Minibinder mutations against a DUF1292 domain-containing protein

The target is a DUF1292 domain-containing protein from Eubacteriales, and the binder is a minibinder of 65 residues.

Target sequence: MEESLIVLMLKNKESGFLEKELQTLSVKENDEYILNIFAVEDSGNTEIHIKLTTDNDVEDWEYSAIYDYYDTDVFKSEVICVKEDYDNYNPVWELVVPFSDSKEENEKMINKITQLHKSELQSVLQAIKDKENEYKDE

Starting design: GVRILLHFYADVPKDDVDEFLDDVVYRVENVLGFRIEAVEAKPPPPRNGDPDRVVVPVIVQLLPR

Predicted structure:
């Protein structure tokens, strides 16, 4: 098991550049699913944005099938919002969660979210195994 | 081992990708003050995007401070 230390940066919304280190978060498992993670501050509230993706490149037919079968309700009330992000080669879901001054709370939240994502993605990949002909048509 | 990671993500004109990556390296080292071990960028174009723009996820692996 490989541990990653993720430097959580505050992102400037106008420039898009990372300005300031907020915390360094230990991610002990499932960091391969994290495409992007940063914080933004808006009106005194700080939120963490997380983009989650697949751990491997998906086939053309799988792209739509994965979005169709992926149930974002697995996150329930853990996240402020979740949306599909169609700008990437692979399926991506962008999640927003509250930022905590407690490093341990942020680490716990990220671990929970990545585990929920991994479990749902694995379930989806199993469920679509026999759907290739339905999605392969042009 | 332990990896120390910075995540960057930007939607840029495809002709500007190299300049964007150079700017990331410059700012990480000279503005933020980190030492870089490696840069990993995944350049494939989006399936459903503007053909003249690319989304560039970048992972910058840092040396220990």
């Amino acid at each position: 098991m490989e541990e990653s230390l993720i430097v959580l940066m505050l992102k400037n919304k106008e420039s898009g550049f990372l300005e300031k280190e907020l915390q360094t978060l230990s991610v002990k498992e499932n960091d391969e699913y994290i495409l992007n993670i940063f914080a933004v501050e808006d009106s005194g509230n700080t939120e963490i944005h997380i983009k989650l993706t697949t751990d491997n490149d998906v086939e053309d037919w799988e792209y739509s099938a994965i979005y169709d079968y992926y149930d974002t309700d697995v996150f329930k009330s853990e996240v402020i919002c979740v949306k599909e992000d169609y700008d990437n080669y692979n399926p991506v879901w962008e999640l927003v969660v509250p930022f905590s001054d407690s490093k341990e709370e942020n680490e716990k939240m990220i671990n929970k979210i990545t585990q929920l994502h991994k479990s749902e993605l694995q379930s989806v990949l199993q469920a679509i195994k026999d759907k290739e002909n339905e999605y392969k048509d042009e | 081992g332990v990896r120390i990671l910075l995540h960057f993500y930007a939607d840029v004109p495809k002709d500007d990708v190299d300049e964007f990556l150079d700017d990331v390296v410059y700012r990480v080292e000279n503005v933020l003050g980190f030492r870089i071990e490696a840069v990993e960028a995944k350049p494939p174009p989006p399936r459903n995007g503007d053909p003249d723009r690319v989304v560039v996820p970048v992972i910058v692996q840092l040396l220990p401070r």

Nothing here was tested at the bench: the structures are computed, and every effect on binding is a model's prediction.

Trial 1 made one mutation to the starting design, the first incumbent: arginine 3 to tyrosine. It is predicted to diminish binding strongly. Arg3 sits on the binder's first strand, where its side chain formed salt bridges with the target's Glu2 and Asp31 while its backbone hydrogen-bonded with Glu3 and Leu5. The model could not place Tyr3 with confidence. A likely reason is that tyrosine has no positive charge to offer those two acids. The starting design stayed the incumbent.

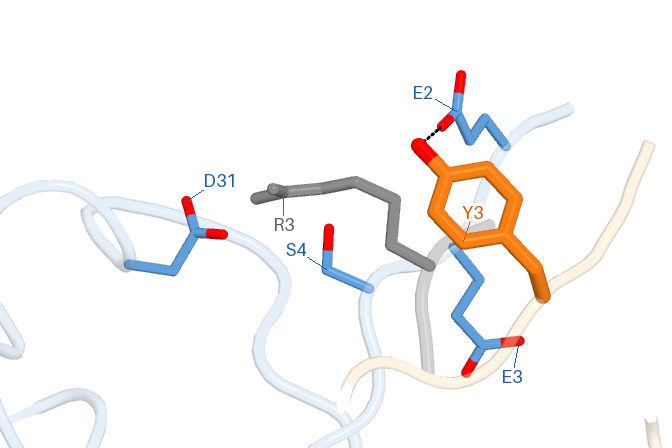
Arginine 3 (gray) to tyrosine (orange), with the target's Glu2, Glu3, Ser4 and Asp31 in blue. Here and below, any dashes link polar atoms that lie close in one sampled model; a bond that most other predictions lack is treated as absent in the text.

Trial 2 tested the mutation arginine 3 to tryptophan. The predicted effect is negative, and large. The same contacts were at stake, namely the salt bridges to the target's Glu2 and Asp31 and the backbone pairing beside them, and Trp3 had no reliable predicted position. Tryptophan is big and aromatic but uncharged, so it probably cannot replace what arginine offered the acids. The incumbent was unchanged.

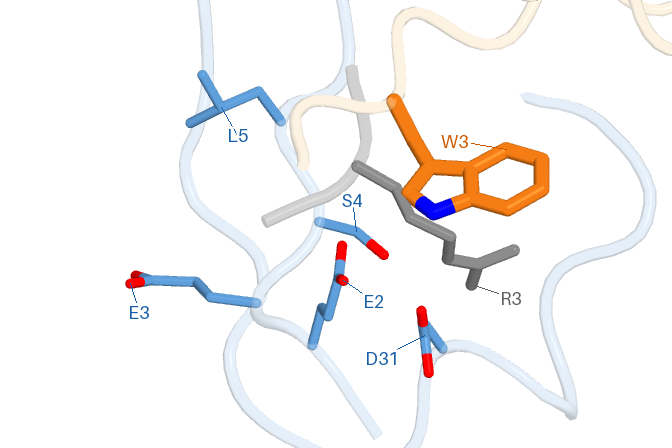
Arginine 3 to tryptophan, with the target's Glu2, Glu3, Ser4, Leu5 and Asp31.

Trial 3 combined two mutations, arginine 47 to glutamine and proline 57 to glutamate. Together they are expected to reduce affinity greatly. Arg47, in a binder loop, formed a salt bridge with the target's Asp60, packed against Tyr63 and Tyr89, and hydrogen-bonded through its side chain to the backbone of Val58 and Tyr89. Pro57, on the third strand, rested on the target's Leu35. Neither replacement was placed confidently. Losing a positive charge near Asp60 and putting a negative one near a leucine could both hurt, but the pair cannot be separated. The starting design remained the incumbent.

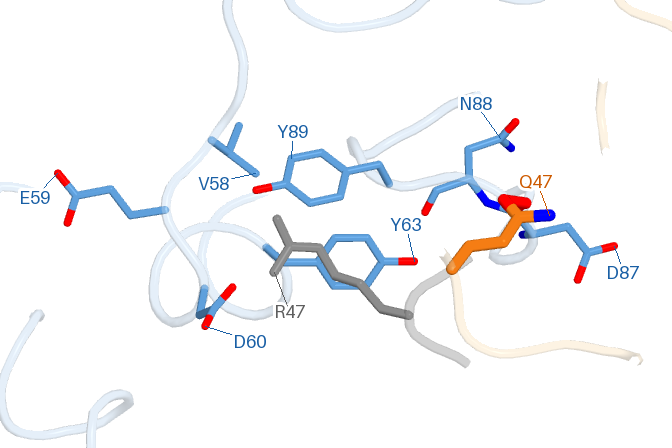
Arginine 47 to glutamine, with the target's Val58, Glu59, Asp60, Tyr63, Asp87, Asn88 and Tyr89.

Trial 4 carried the mutation arginine 65 to glutamate. It is predicted to destabilize the complex. Arg65, in the loop at the binder's end, had a salt bridge with the target's Glu21. Glu65 kept no steady contact with the target, and elsewhere the binder's Tyr9 lost its hydrogen bond to Asp85. The simplest inference is charge: the swap sets a negative side chain near a negative one. The incumbent held.

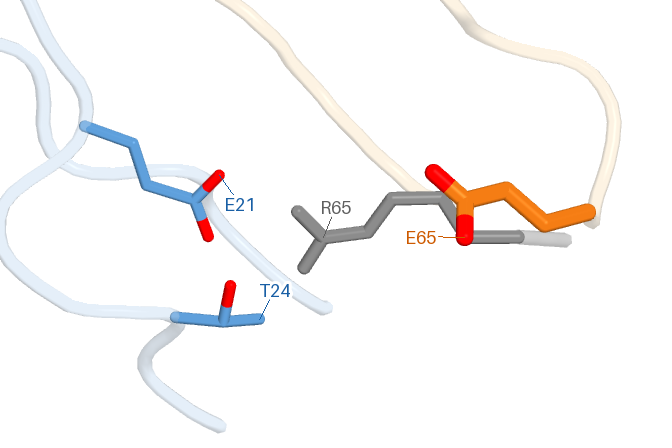
Arginine 65 to glutamate, with the target's Glu21 and Thr24.

Trial 5 paired valine 28 to threonine with proline 57 to arginine. The predicted effect is negative. Val28, on the binder's helix, had only a marginal contact with the target's Phe17, whereas Pro57 packed on Leu35. Neither new side chain had a dependable position. Arginine's charge may suit the greasy surface of Leu35 poorly, though the threonine could also have contributed. The starting design was kept.

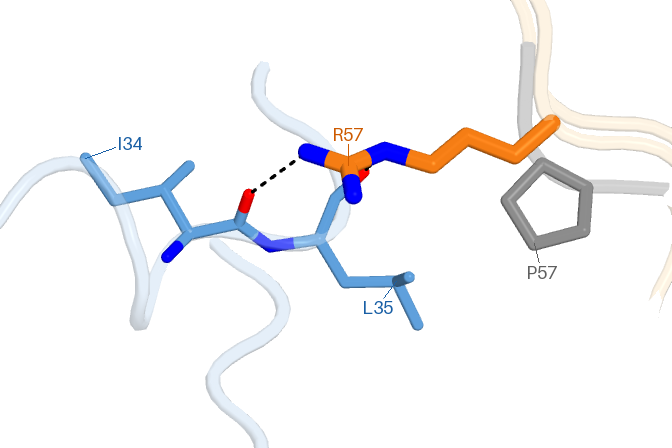
Proline 57 to arginine, with the target's Ile34 and Leu35.

Trial 6 tried leucine 6 to lysine. This mutation is expected to reduce affinity by a large margin. Leu6, on the first strand, packed against the target's Val7 and Met9, both nonpolar. Lys6 could not be positioned with confidence. Placing a charged side chain where leucine had nonpolar neighbors probably costs more than it returns. The incumbent stayed as it was.

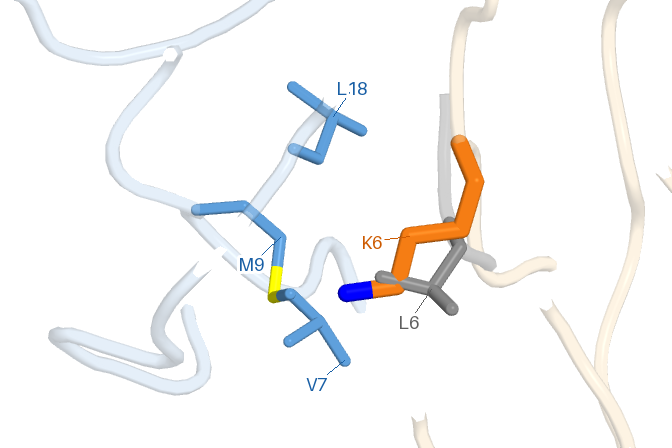
Leucine 6 to lysine, with the target's Val7, Met9 and Leu18.

Trial 7 joined arginine 3 to lysine with tyrosine 9 to tryptophan. The pair is predicted to diminish binding. Lys3 kept its packing on the target's Glu2 and its backbone hydrogen bonds, but not the salt bridges to Glu2 and Asp31. Tyr9 had packed on Leu35, Asn36, Lys51 and Asn88, with hydrogen bonds to Asp85 and Asn88; Trp9 packed only on Asn36 and kept only the bond to Asn88. The bulkier ring may fit less well, but the two changes cannot be scored apart. Both were dropped.

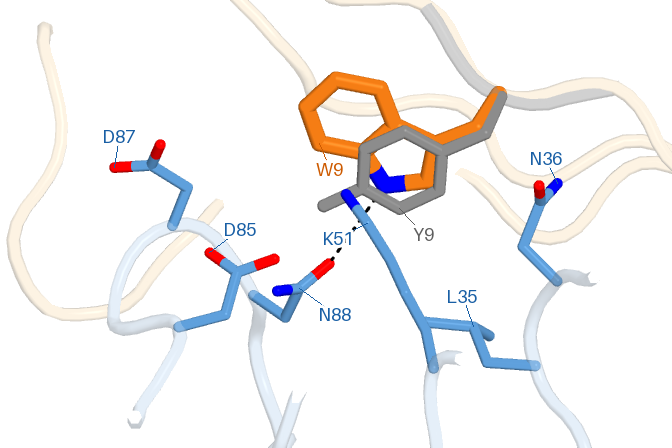
Tyrosine 9 to tryptophan, with the target's Leu35, Asn36, Lys51, Asp85, Asp87 and Asn88.

Trial 8 changed leucine 32 to isoleucine. It is predicted to destabilize the complex severely. Leu32, on the helix, packed against the target's Met9 and Glu19, and Ile32 had no trustworthy placement there. The two side chains are equally greasy and equal in size, so the difference probably lies in shape, with isoleucine branching closer to the backbone. The contacts alone do not explain so large a drop. The starting design remained in place.

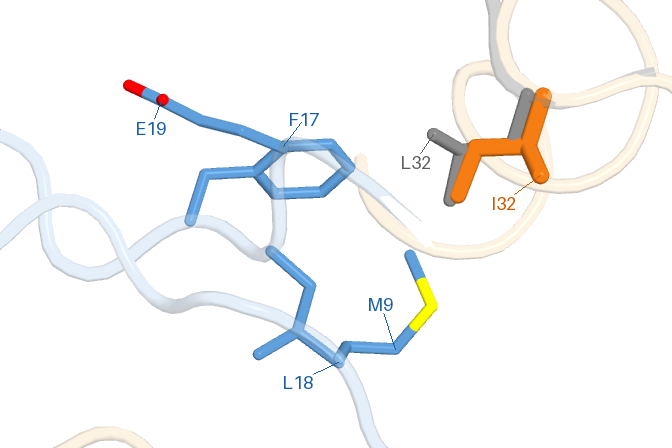
Leucine 32 to isoleucine, the variant laid onto the earlier design's pose, with the target's Met9, Phe17, Leu18 and Glu19.

Trial 9 combined arginine 3 to serine and arginine 47 to tyrosine. Binding is predicted to be weaker. The binder settled into a different pose, in which Ser3 packed on the target's Glu2 and made backbone hydrogen bonds with Met1 and Glu3, while Tyr47 packed only on Asn88. The salt bridges from both arginines were gone. Removing two positive charges from an acidic surface is a plausible cause, but the shifted pose blurs the comparison. The incumbent did not change.

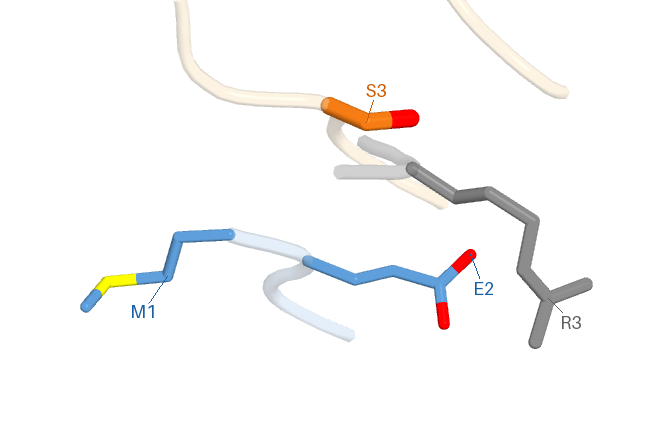
Arginine 3 to serine, the old binder laid onto the new pose, with the target's Met1 and Glu2.

Trial 10 made the mutation histidine 7 to phenylalanine. It is predicted to boost binding by a large margin. On the first strand, His7 had packed on the target's Ile34, Asn36 and Ile37, with a side-chain hydrogen bond to the backbone of Leu35. Phe7 gave up that bond but packed on Ile6, Ile34, Leu35, Asn36 and Ile37. A nonpolar ring probably suits this mostly greasy patch better than histidine does. The gain came despite the loss of Tyr9's hydrogen bond to Asp85. The design with Phe7 became the incumbent.

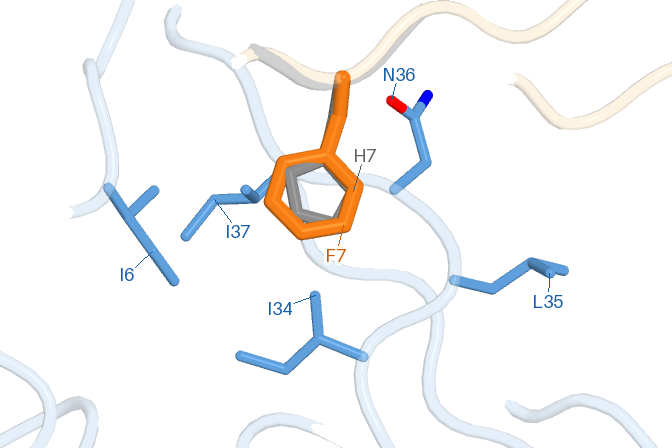
Histidine 7 to phenylalanine, with the target's Ile6, Ile34, Leu35, Asn36 and Ile37.

Trial 11 altered this new incumbent with phenylalanine 7 to methionine and arginine 27 to alanine. The predicted effect is strongly negative. Met7 still packed on the target's Ile6, Ile34 and Asn36, but no longer on Leu35 or Ile37. On the helix, Arg27 had packed on Phe17, and the much smaller Ala27 made no lasting contact. Less contact at both sites fits the result, without showing which mattered more. Phe7 and Arg27 were retained.

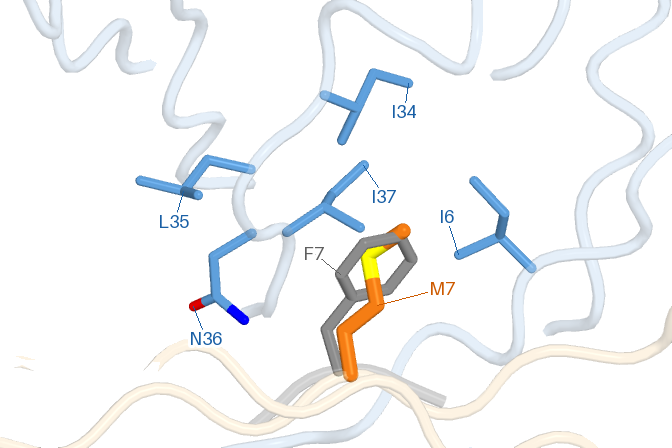
Phenylalanine 7 to methionine, with the target's Ile6, Ile34, Leu35, Asn36 and Ile37.

Trial 12 tested tyrosine 9 to phenylalanine. It is expected to reduce affinity. Phe9 kept the packing on the target's Leu35, Asn36 and Lys51, but lost both the packing on Asn88 and the hydrogen bond to it. Val55 of the binder also lost its contact with Asp87. Since the two side chains differ only by a hydroxyl group, the missing hydrogen bond is the likeliest cause. The incumbent kept Tyr9.

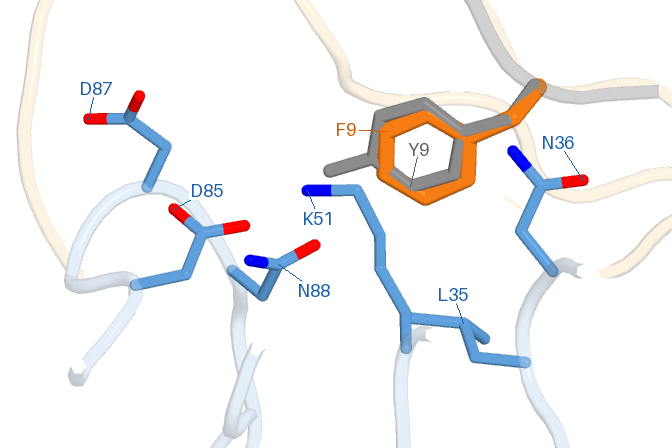
Tyrosine 9 to phenylalanine, with the target's Leu35, Asn36, Lys51, Asp85, Asp87 and Asn88.

Trial 13 replaced phenylalanine 7 with glutamine. This is predicted to diminish binding greatly. Phe7 had been surrounded by the target's Ile6, Ile34, Leu35, Asn36 and Ile37, and the model found no convincing position for Gln7. Glutamine is polar and lacks a ring, so it is probably a poor match for so many nonpolar neighbors. Phe7 stayed in the incumbent.

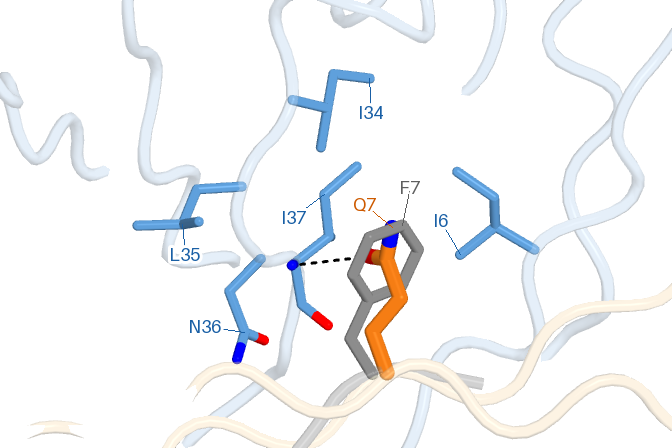
Phenylalanine 7 to glutamine, with the target's Ile6, Ile34, Leu35, Asn36 and Ile37.

Trial 14 combined glycine 1 to tyrosine with leucine 32 to tryptophan. Together they are predicted to destabilize the complex. Tyr1 touched the target's Glu2 and Glu3 only marginally, as Gly1 had. Trp32 kept Leu32's packing on Met9, added Leu18, and gained a side-chain hydrogen bond to the backbone of Glu19. Elsewhere, Pro45 lost its packing on Tyr89. The listed contacts do not account for the decline, since Trp32 gained more than it lost. The incumbent was left intact.

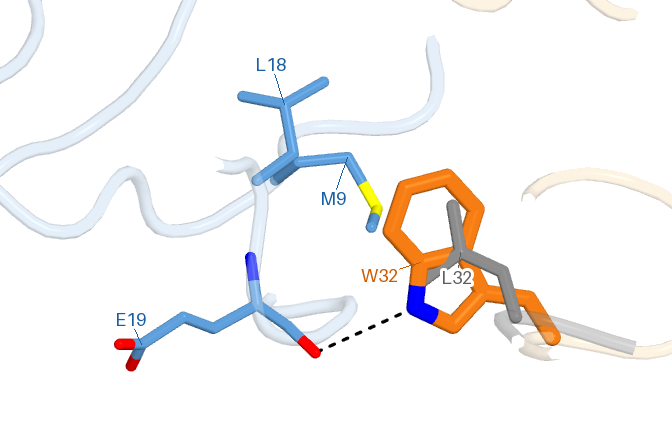
Leucine 32 to tryptophan, with the target's Met9, Leu18 and Glu19.

Trial 15 introduced leucine 62 to tyrosine. The predicted effect is negative, and large. Leu62, on the third strand, only grazed the target's Val7, and Tyr62 had no settled position. A larger side chain with a polar hydroxyl may be hard to accommodate here, but so slight an original contact does not explain the size of the loss. Leu62 was kept.

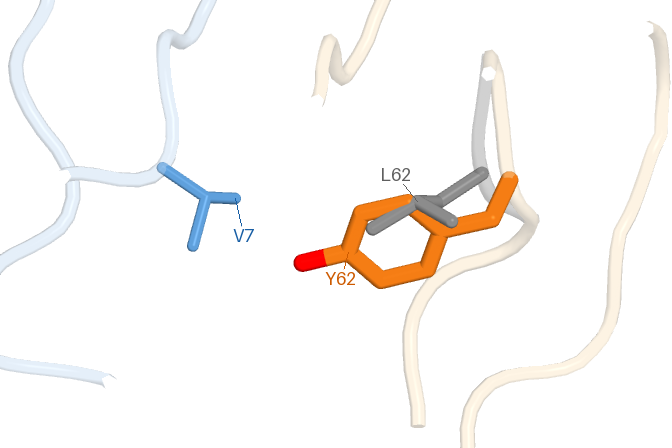
Leucine 62 to tyrosine, with the target's Val7.

Trial 16 paired leucine 5 to lysine with proline 44 to arginine. The pair is predicted to stabilize the complex. On the first strand, Leu5 had met the target only through backbone hydrogen bonds with Leu5 and Val7. Lys5 kept those, packed on Ser4 and formed a salt bridge with Asp31. In a loop, Arg44 kept Pro44's packing on Tyr89 and added a salt bridge with Asp57. Arg3 lost its bridge to Asp31 but kept the one to Glu2. New opposite-charge pairs plausibly explain the gain, though its split between the two mutations is unknown. Both were carried forward.

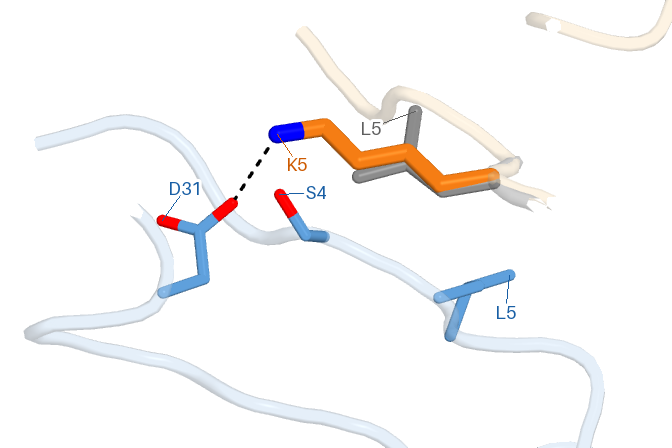
Leucine 5 to lysine, with the target's Ser4, Leu5 and Asp31.

The design from trial 16 is the overall best. It differs from the start by phenylalanine 7, lysine 5 and arginine 44, and is predicted to bind far better.

Final design: GVRIKLFFYADVPKDDVDEFLDDVVYRVENVLGFRIEAVEAKPRPPRNGDPDRVVVPVIVQLLPR

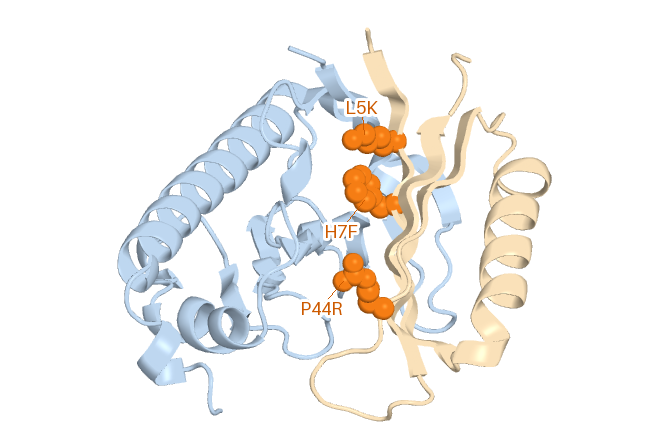
The whole final complex, with the target in pale blue, the binder in pale orange, and the side chains that differ from the start as orange spheres.

For this target, the predictions favor a binder whose first strand pairs with the target's strand and alternates its chemistry. Position 7 wants a nonpolar aromatic ring among Ile6, Ile34, Leu35 and Ile37; glutamine looks poor there, and methionine did badly alongside a second change. Position 6 favors leucine over lysine, and position 9 favors tyrosine, whose hydroxyl reaches Asn88. Around these, positive charge suits the target's acids: arginine at 3 for Glu2, at 47 for Asp60 and at 65 for Glu21. Lysine 5 and arginine 44 look helpful for Asp31 and Asp57, but were tested only together. Leucine is preferred at 32 and 62, for reasons the contacts leave partly open. What to avoid is negative charge facing Glu21, uncharged replacements for arginine 3, and, more tentatively, charged side chains at position 57, where both attempts came with a second mutation.